# Changing an antibody Fv against SpoVG

The binder covers a surface of strands, loops and the edge of a helix on a septation protein of the SpoVG family from Actinomycetes. All structures and outcomes here are computed, not measured, so real binding may differ.

Target: MRPEITRVKITHIPDDTARGFLCEAAAYIGDFLVITDMRLIREPDATYSLRMPSQYNPSKGRRYEVYHPINRDFYAALRDSIVAAYESAKGARP

Starting Fv: VH: QVQLQQPGAELVKPGASVKLSCKASGYTFTKEFMNWVKQRPGQGLEWIGNIFPSDGVTHYNEKFKNKATLTVDTSSSTAYMQLSSLTSDDSAVYYCANGRLGLQYWGQGTLVTVSA VL: DIVMTQAAPSVPVTPGESVSISCRSSKSLVNSVGYTYLYWFLQRPGQSPQLLIYRASNRFSGVPDRFSGSGSGTAFTLRISRVEAEDVGVYYCLQTFDFRGTFGAGTKLELK

The predicted pose of the binder on its target:
């Protein structure tokens, strides 16, 4: 059985969209888990990237993702589902 | 065939405002940034800002954030830039430009002349 | 803010020669997935600018293969081999890395 994205929730839309940051989101994967704190970025070329929560590693001087999708098609489905939810939330605002 | 249509010229008085238009066709207007670029006579290009039509999100060059206001009308596939408090320094050609590969499509530009 | 520098304001050239035009940025233009947000444009006299090279090294559709882009990080070069009369104009680099655009000051290509 392949994991299925069953619900997406836009959890935060920032007031300042500097650096292309559009929203934070959570996604429900079947009835198994919710993944949270994902950040949707619109890149300068109008493509979208989805960034997972990250932590700074002081000994290496860089950040690393706490978790990430390993399947490219699942990553794309997750990103595209969040884009759709973001556009719906923005369209609902007066 | 992507086309960006701009009026050829605008003559305005100092202190007034002007709203420049850029009518787009031949692509999905809501899915690409619309950019605005200034060029004074004999001078180089200055990027003013852009807008993403589907959500109205804008980015501005700090030099222009109190001069230019970018809006869109998605029903007519038209982007607008309003220039406020016009001075002679605002006399220039203003281009709109878009494209997913940077600024690949350009309008012909609108010549704004600010004269007393 | 990212500063874009084109040190040469003009470059004279004889038709058939090759020429290089330089552009430097004050910060790296490479994003986290390896895309370089650097673009080259030509503006011929009396015309709108036209895109030549996108993402530092990719020739835009319809641009002759005598145009090539190279460079990485902060230093970039546009090379024009076998310059033709139609290549006269002003060449601009543009960065969009910081979600804002910045043009270089331009380099005018002139025939001797």
């Amino acid at each position: 059985m392949r994991p299925e994205i069953t619900r997406v929730k836009i959890t935060h839309i920032p007031d300042d969209t500097a650096r292309g940051f559009l929203c934070e989101a959570a996604a429900y994967i079947g009835d198994f888990l919710v993944i949270t704190d994902m950040r949707l970025i619109r890149e300068p070329d109008a493509t979208y990237s989805l960034r997972m929560p990250s932590q700074y590693n002081p000994s290496k001087g860089r950040r690393y993702e706490v978790y990430h999708p390993i399947n490219r098609d699942f990553y794309a489905a997750l990103r595209d589902s969040i884009v759709a939810a973001y556009e719906s939330a923005k369209g609902a605002r007066p | 065939q992507v086309q960006l249509q701009q009026p050829g010229a605008e003559l305005v008085k100092p202190g007034a405002s002007v709203k420049l238009s850029c009518k787009a066709s031949g692509y999905t207007f809501t899915k690409e940034f619309m950019n605005w670029v200034k060029q004074r006579p004999g001078q180089g290009l200055e990027w003013i800002g852009n807008i993403f039509p589907s959500d109205g999100v804008t980015h501005y060059n700090e030099k222009f954030k109190n001069k230019a206001t970018l809006t869109v009308d998605t029903s007519s596939s038209t982007a607008y830039m309003q220039l406020s408090s016009l001075t002679s320094d605002d006399s220039a050609v203003y281009y709109c430009a878009n494209g997913r590969l940077g600024l690949q499509y350009w309008g012909q530009g609108t010549l704004v002349t600010v004269s007393a | 803010d990212i500063v874009m520098t084109q040190a040469a304001p003009s470059v004279p050239v004889t038709p058939g020669e090759s020429v290089s035009i330089s552009c430097r940025s004050s910060k790296s233009l490479v994003n986290s997935v390896g895309y370089t947000y650097l673009y080259w444009f030509l503006q011929r006299p009396g015309q709108s600018p036209q895109l030549l090279i996108y993402r530092a090294s990719n020739r835009f559709s319809g641009v002759p293969d005598r145009f090539s882009g190279s460079g990485s990080g902060t230093a970039f070069t546009l090379r024009i081999s076998r310059v033709e009369a139609e290549d006269v104009g002003v060449y601009y680099c543009l960065q969009t890395f910081d979600f804002r655009g910045t043009f270089g000051a331009g380099t005018k290509l002139e025939l001797k």

Numbering is sequential along each chain, and residues without a VH or VL label are the target's. Each mutant is built from and compared with the template, the best design so far.

## VH Lys31Asn + VH Phe33Ile + VL Tyr37Phe

What comes of trimming CDR-H1 and CDR-L1 side chains?

Prediction: A far poorer predicted binder, with no reliable placement. The template's VH Phe33 lies against Arg42, Pro44 and Ala46, VL Tyr37 meets Pro44, and VH Lys31 grazes Ala46. Isoleucine may be unable to replace a broad ring.

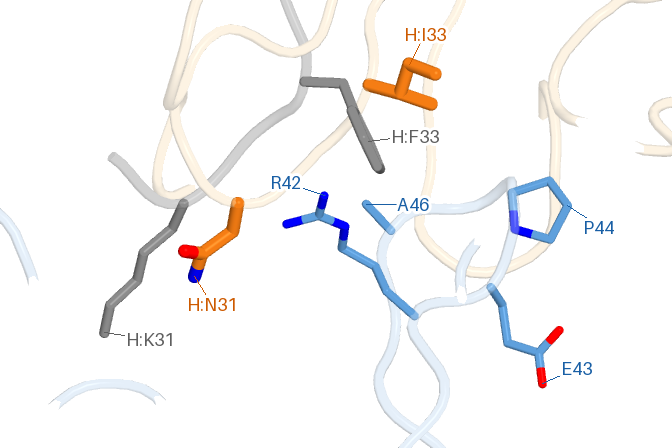
VH Phe33Ile + VH Lys31Asn near Arg42, Pro44 and Ala46, with old side chains gray, new ones orange and target residues blue. Throughout, dashed lines are the polar contacts of just the one model drawn; a bond that most other predictions lack is treated as absent in the text.

## VH Ser54Gly + VH Gly56Asp + VL Tyr35Asn

Do positions with little contact matter?

Prediction: Predicted affinity is higher, and this becomes the template. Previously idle CDR-H2 positions engage Arg93, VH Gly54 by a backbone hydrogen bond and VH Asp56 by a salt bridge. VH Lys31 also pairs with Glu87. These gains plausibly outweigh lost contacts, including VL Tyr35 brushing Asp45 and VH Asp55 bonding to Tyr86.

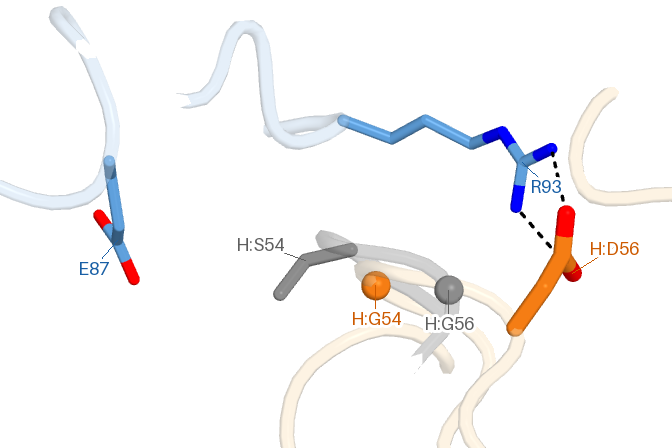
VH Ser54Gly + VH Gly56Asp near Glu87 and Arg93.

## VH Phe33Gln + VH Phe52Trp + VH Arg100Ile

What if one ring goes and another grows?

Prediction: The modelled interaction gets much weaker. Placement becomes uncertain, perhaps because VH Phe33 no longer covers Pro44 and Ala46, or because tryptophan crowds Arg42. VH Arg100 only skims Asp45 in the template.

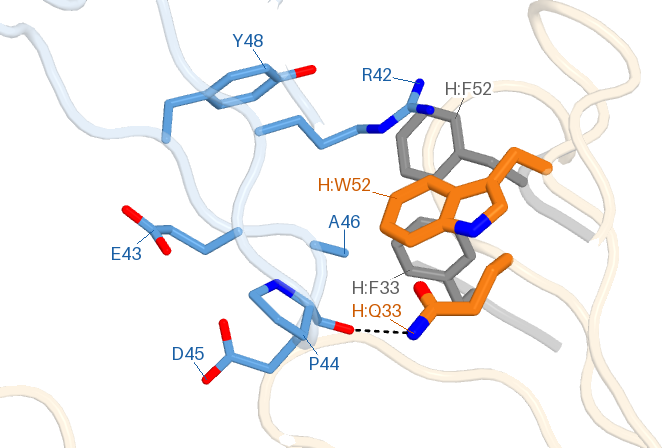
VH Phe52Trp + VH Phe33Gln near Arg42, Pro44 and Ala46.

## VH Phe33Arg + VH Phe52Gln + VL Phe99Thr

Can polar side chains replace these rings?

Prediction: The predicted effect is strongly negative, leaving no clear binding mode. Besides the VH rings, the mutant loses CDR-L3's phenylalanine, which spans Arg19, Gly20 and Arg42 through Pro44. This surface probably needs nonpolar cover.

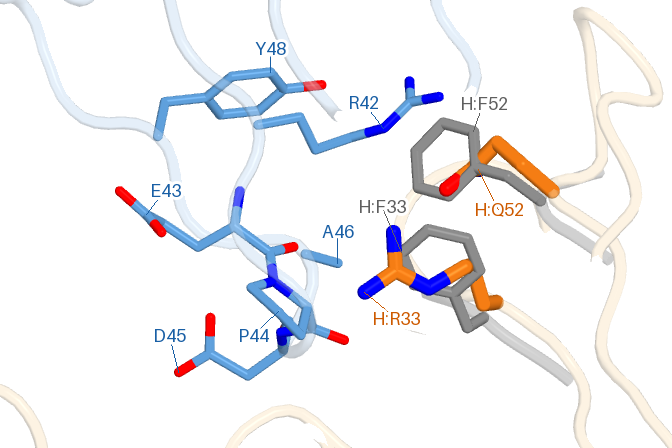
VH Phe33Arg + VH Phe52Gln, overlaid on the template's pose, near Arg42 and Pro44.

## VH Phe33Glu + VH Val57Phe + VL Phe99Tyr

How does an acid fare alongside bulkier neighbors?

Prediction: Predicted affinity is far lower, and the new contacts are unresolved. Glutamate likely suits nonpolar Pro44 and Ala46 poorly, though the changes beside Ala18 (VH Val57) and Arg19 (VL Phe99) may contribute.

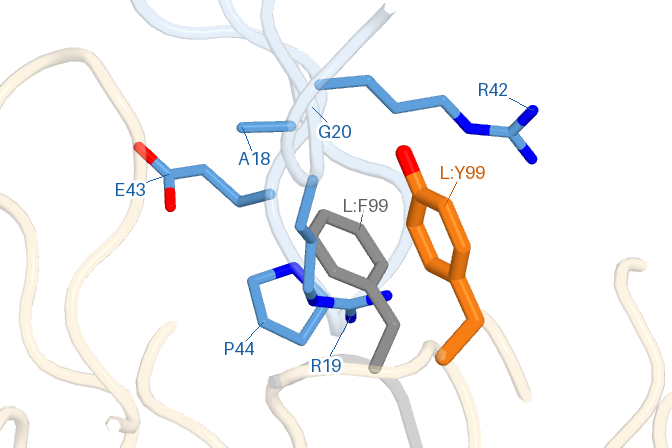
VL Phe99Tyr near Arg19, Gly20 and Arg42.

## VH Val57Met + VH His59Asp + VH Gly99Arg

What do new charges in CDR-H2 and CDR-H3 bring?

Prediction: A much poorer predicted binder that finds no dependable orientation. In the template, VH Val57 and VH His59 rest on Ala18, the histidine also hydrogen-bonding to its backbone. That fit may be lost, and arginine may lack room where VH Gly99 makes no steady contact.

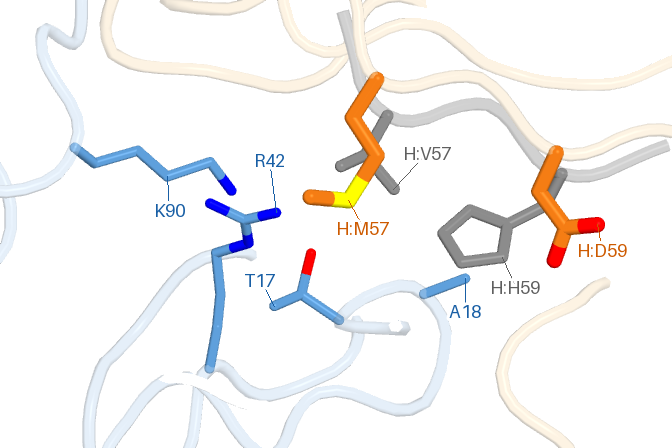
VH Val57Met + VH His59Asp, overlaid on the template's pose, near Thr17 and Ala18.

## VH Asp55Glu + VL Tyr37Leu + VL Phe99Tyr

Does a longer acid work with altered rings?

Prediction: The modelled interaction gets far weaker, with no settled arrangement. Glutamate may misalign the salt bridge from VH Asp55 to Arg42, while leucine removes a ring from Pro44 and Asp45.

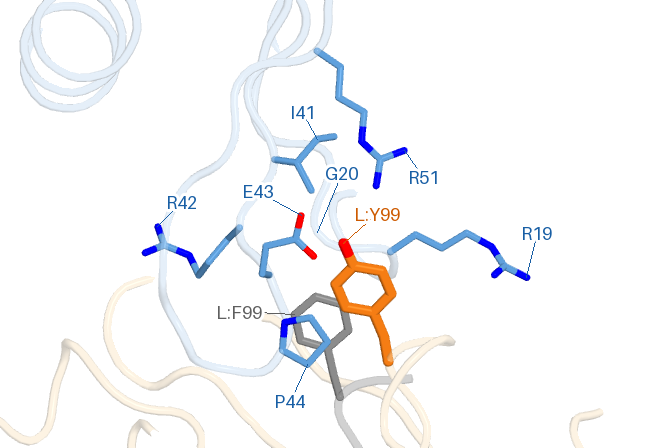
VL Phe99Tyr near Arg19, Arg42 and Pro44.

## VH Pro53His + VH Asp56Glu + VL Arg55Gly

What follows from changing both second CDRs?

Prediction: Predicted affinity is much lower. VH Pro53's backbone hydrogen bond and VH Asp56's salt bridge to Arg93 disappear, as does VL Arg55's bridge to Asp45. Keeping the negative charge is apparently insufficient to hold Arg93 in this altered loop.

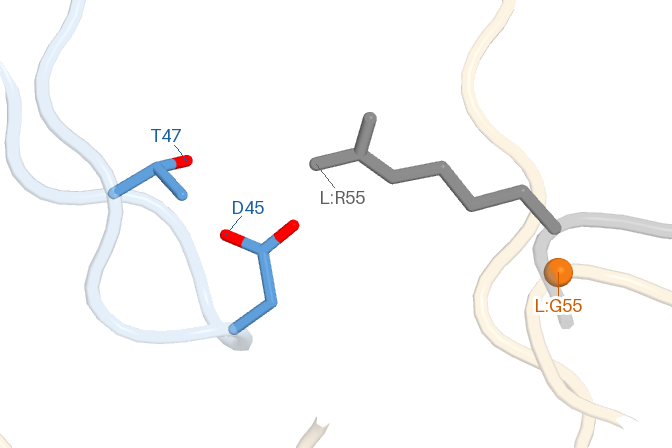
VL Arg55Gly near Asp45 and Thr47.

## VH Gly54Asn + VL Tyr37His + VL Phe99Tyr

What do extra hydrogen-bonding groups offer?

Prediction: The predicted effect is roughly neutral, and the template stays. VH Asn54 bonds to Glu87, and VL Tyr99 to the backbone of Arg19 and Arg42. Losses may offset this: VL His37 keeps Pro44 but leaves Asp45, and VH Lys31 releases Glu87. VL Phe99Tyr alone therefore seems unlikely to explain the earlier drops.

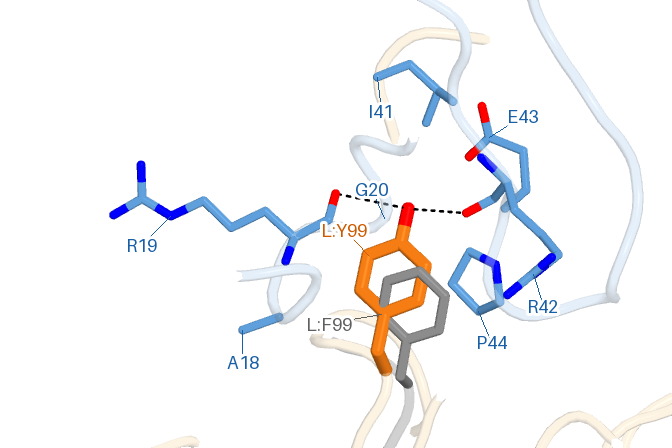
VL Phe99Tyr near Arg19, Gly20 and Arg42.

## VH Asp55Trp + VL Tyr37Phe + VL Thr96Trp

Is there room for tryptophans?

Prediction: This is a far poorer predicted binder, lacking a trustworthy placement. Tryptophan cannot reproduce VH Asp55's charge pairing with Arg42, and may overfill the space where VL Thr96 grazes Pro44.

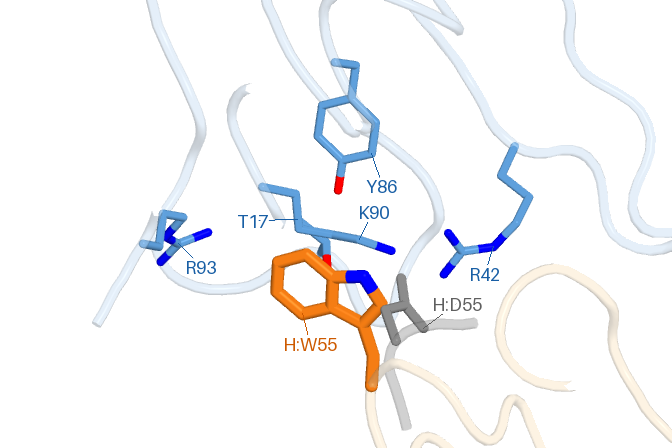
VH Asp55Trp near Arg42, Tyr86 and Lys90.

## VH Phe33Gly + VH Asp55Pro + VH Gly99Phe

Can a ring move from CDR-H1 to CDR-H3?

Prediction: The predicted effect is sharply negative, and the complex is ill defined. Glycine cannot cover Pro44 and Ala46, nor can proline pair with Arg42. The added ring apparently fails to compensate.

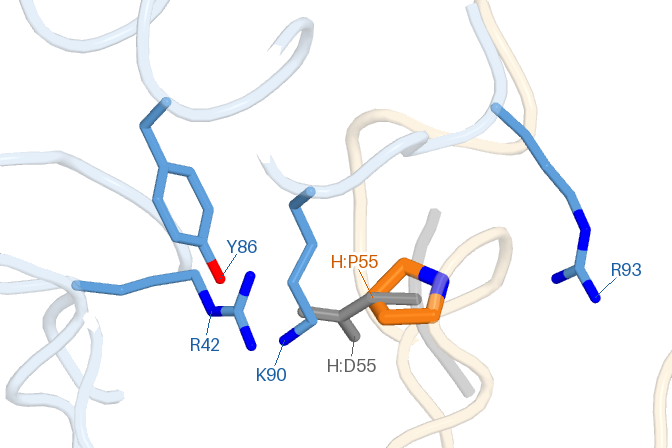
VH Asp55Pro, overlaid on the template's pose, near Arg42 and Tyr86.

## VH Leu101Arg + VL Tyr37Phe + VL Phe97Val

How do smaller VL side chains combine with a VH arginine?

Prediction: The modelled interaction gets stronger, and all three changes enter the template. Without the hydroxyl, VL Phe37 keeps Pro44 and Asp45 and adds Glu43, while VL Val33 settles against Ile41, Glu43 and Arg51. VL Val97 only brushes Pro44 and VH Arg101 makes no steady contact, like their predecessors. CDR-L1 seems to fit more closely, though no single change can be credited.

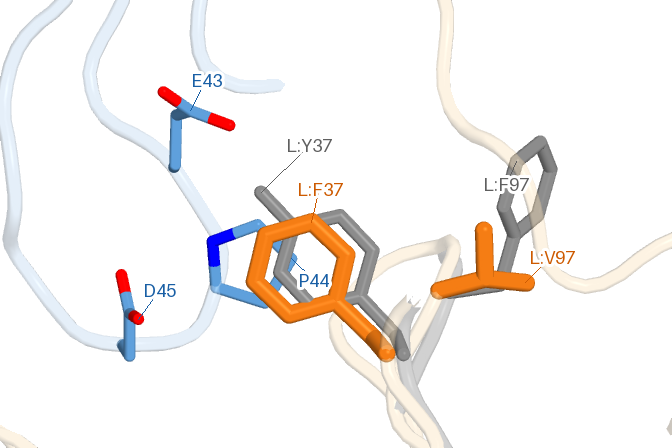
VL Tyr37Phe + VL Phe97Val near Glu43, Pro44 and Asp45.

## VH Arg100Gly + VH Gly102Glu + VL Phe37His

What if CDR-H3 becomes more acidic?

Prediction: Predicted affinity is far lower, with no convincing orientation. Both VH positions border Asp45 in the template, so repulsion is plausible. Histidine also replaces the nonpolar ring covering Glu43 through Asp45.

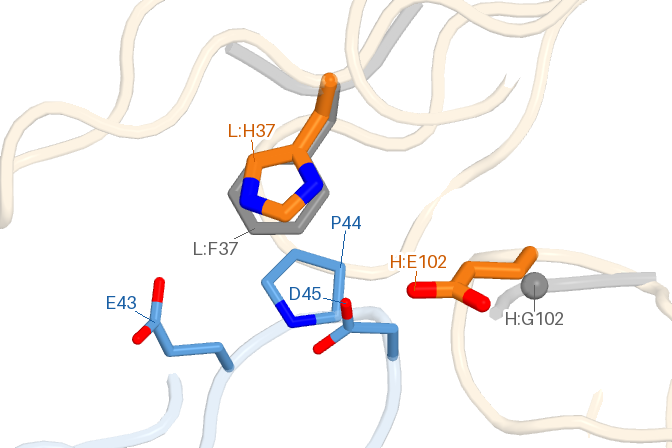
VL Phe37His + VH Gly102Glu, overlaid on the template's pose, near Glu43, Pro44 and Asp45.

## VH Gly54Ser + VL Asn35Tyr + VL Val97Phe

What happens when these starting residues return?

Prediction: The mutant is a poorer predicted binder. VH Ser54 adds a hydrogen bond to Arg93's backbone, but VL Asn35's bond to Glu43 goes, and VL Val33 and VL Phe37 also leave Glu43. A looser CDR-L1 probably outweighs the gain.

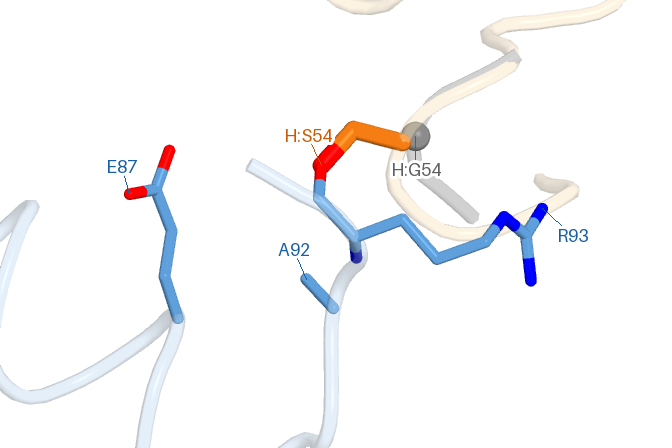
VH Gly54Ser near Glu87, Ala92 and Arg93.

## VH Lys31Ala + VH Asp55Asn + VH Arg100Asn

Can neutral residues replace these charges?

Prediction: The modelled interaction gets much weaker, and its geometry is uncertain. Losing the salt bridges from VH Lys31 to Glu87 and VH Asp55 to Arg42 likely matters more than losing VH Arg100's glancing contacts.

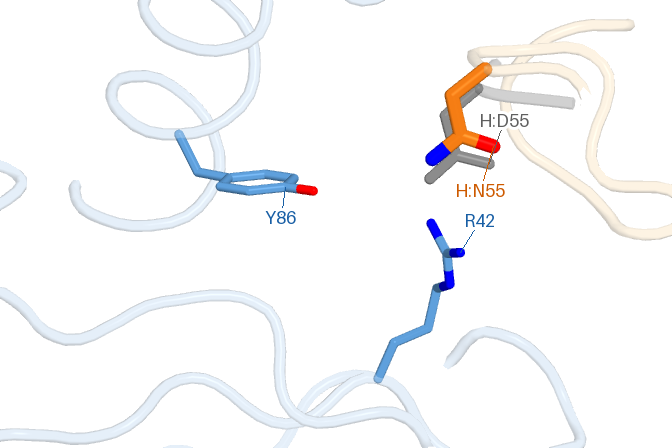
VH Asp55Asn, overlaid on the template's pose, near Arg42 and Tyr86.

## VH Phe33Tyr + VH Phe52Gln + VH Pro53Gln

How does a more polar VH surface fare?

Prediction: The predicted effect is strongly negative. VH Tyr33 still covers Pro44 and Ala46, and VH Gln52 keeps Arg42, but VH positions 53, 54 and 56 release Arg93. Proline's rigidity may shape this loop, since the histidine mutant at that position also loses Arg93 contacts.

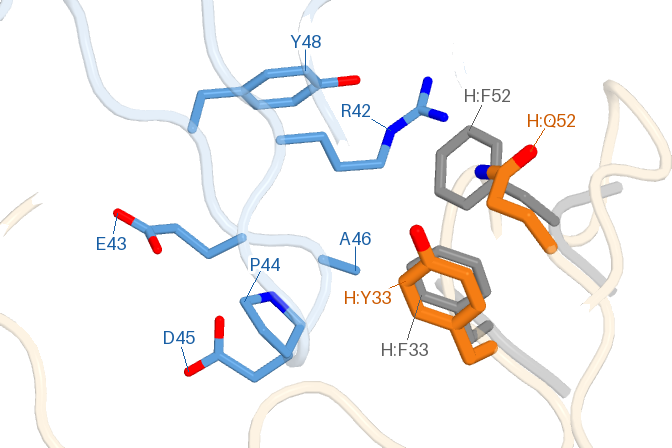
VH Phe33Tyr + VH Phe52Gln near Arg42, Pro44 and Ala46.

## VH Phe52Ile + VH Arg100Glu + VL Val33Gly

What about less bulk and a reversed charge?

Prediction: Predicted affinity is much lower. VL Gly33 gives up Ile41, Glu43 and Ser49 and only grazes Arg51. VH Ile52 loses Ala46, CDR-H2 loses backbone bonds to Arg93, and VH Glu100 makes no steady contact, perhaps repelled by Asp45.

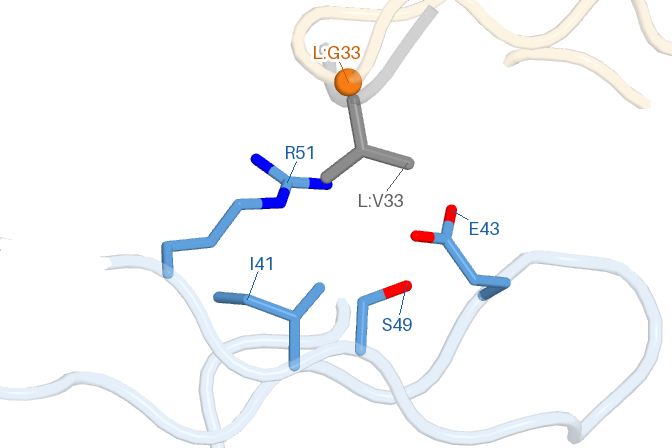
VL Val33Gly near Ile41, Glu43, Ser49 and Arg51.

## What does this target want from a binder?

The best design carries VH Ser54Gly + VH Gly56Asp + VH Leu101Arg + VL Tyr35Asn + VL Tyr37Phe + VL Phe97Val. It is a far better predicted binder than the start, with a moderately confident interface.

Final Fv: VH: QVQLQQPGAELVKPGASVKLSCKASGYTFTKEFMNWVKQRPGQGLEWIGNIFPGDDVTHYNEKFKNKATLTVDTSSSTAYMQLSSLTSDDSAVYYCANGRRGLQYWGQGTLVTVSA VL: DIVMTQAAPSVPVTPGESVSISCRSSKSLVNSVGNTFLYWFLQRPGQSPQLLIYRASNRFSGVPDRFSGSGSGTAFTLRISRVEAEDVGVYYCLQTVDFRGTFGAGTKLELK

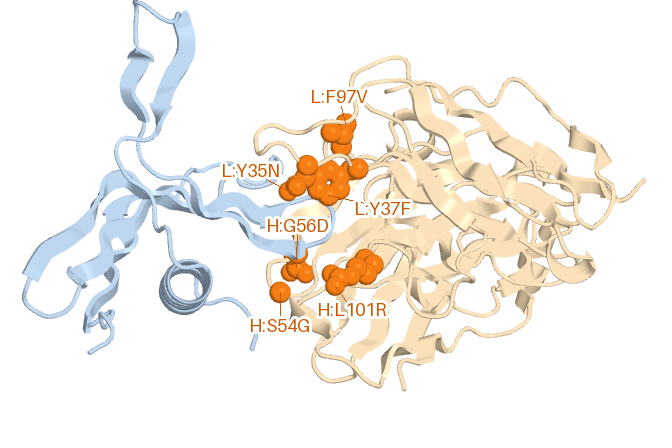
The final complex, with the target pale blue, the binder pale orange and side chains that differ from the start as orange spheres.

Because changes come in groups, individual preferences are inferences. The predictions favor aromatic rings at VH 33, VH 52, VL 37 and VL 99 around Arg42 through Ala46, supported by nonpolar VL Val33 and a hydrogen bond from VL Asn35 to Glu43. Around that core they favor complementary charges: VH Asp55 with Arg42, VH Asp56 with Arg93, VH Lys31 with Glu87 and VL Arg55 with Asp45. VH Pro53 and VH Gly54 offer their backbone to Arg93, while VH Val57 and VH His59 hold Ala18.

The predictions disfavor removing the central rings, lengthening the CDR-H2 aspartates, neutralizing VH Asp55, replacing VH Pro53 and placing CDR-H3 acids beside the target's Asp45.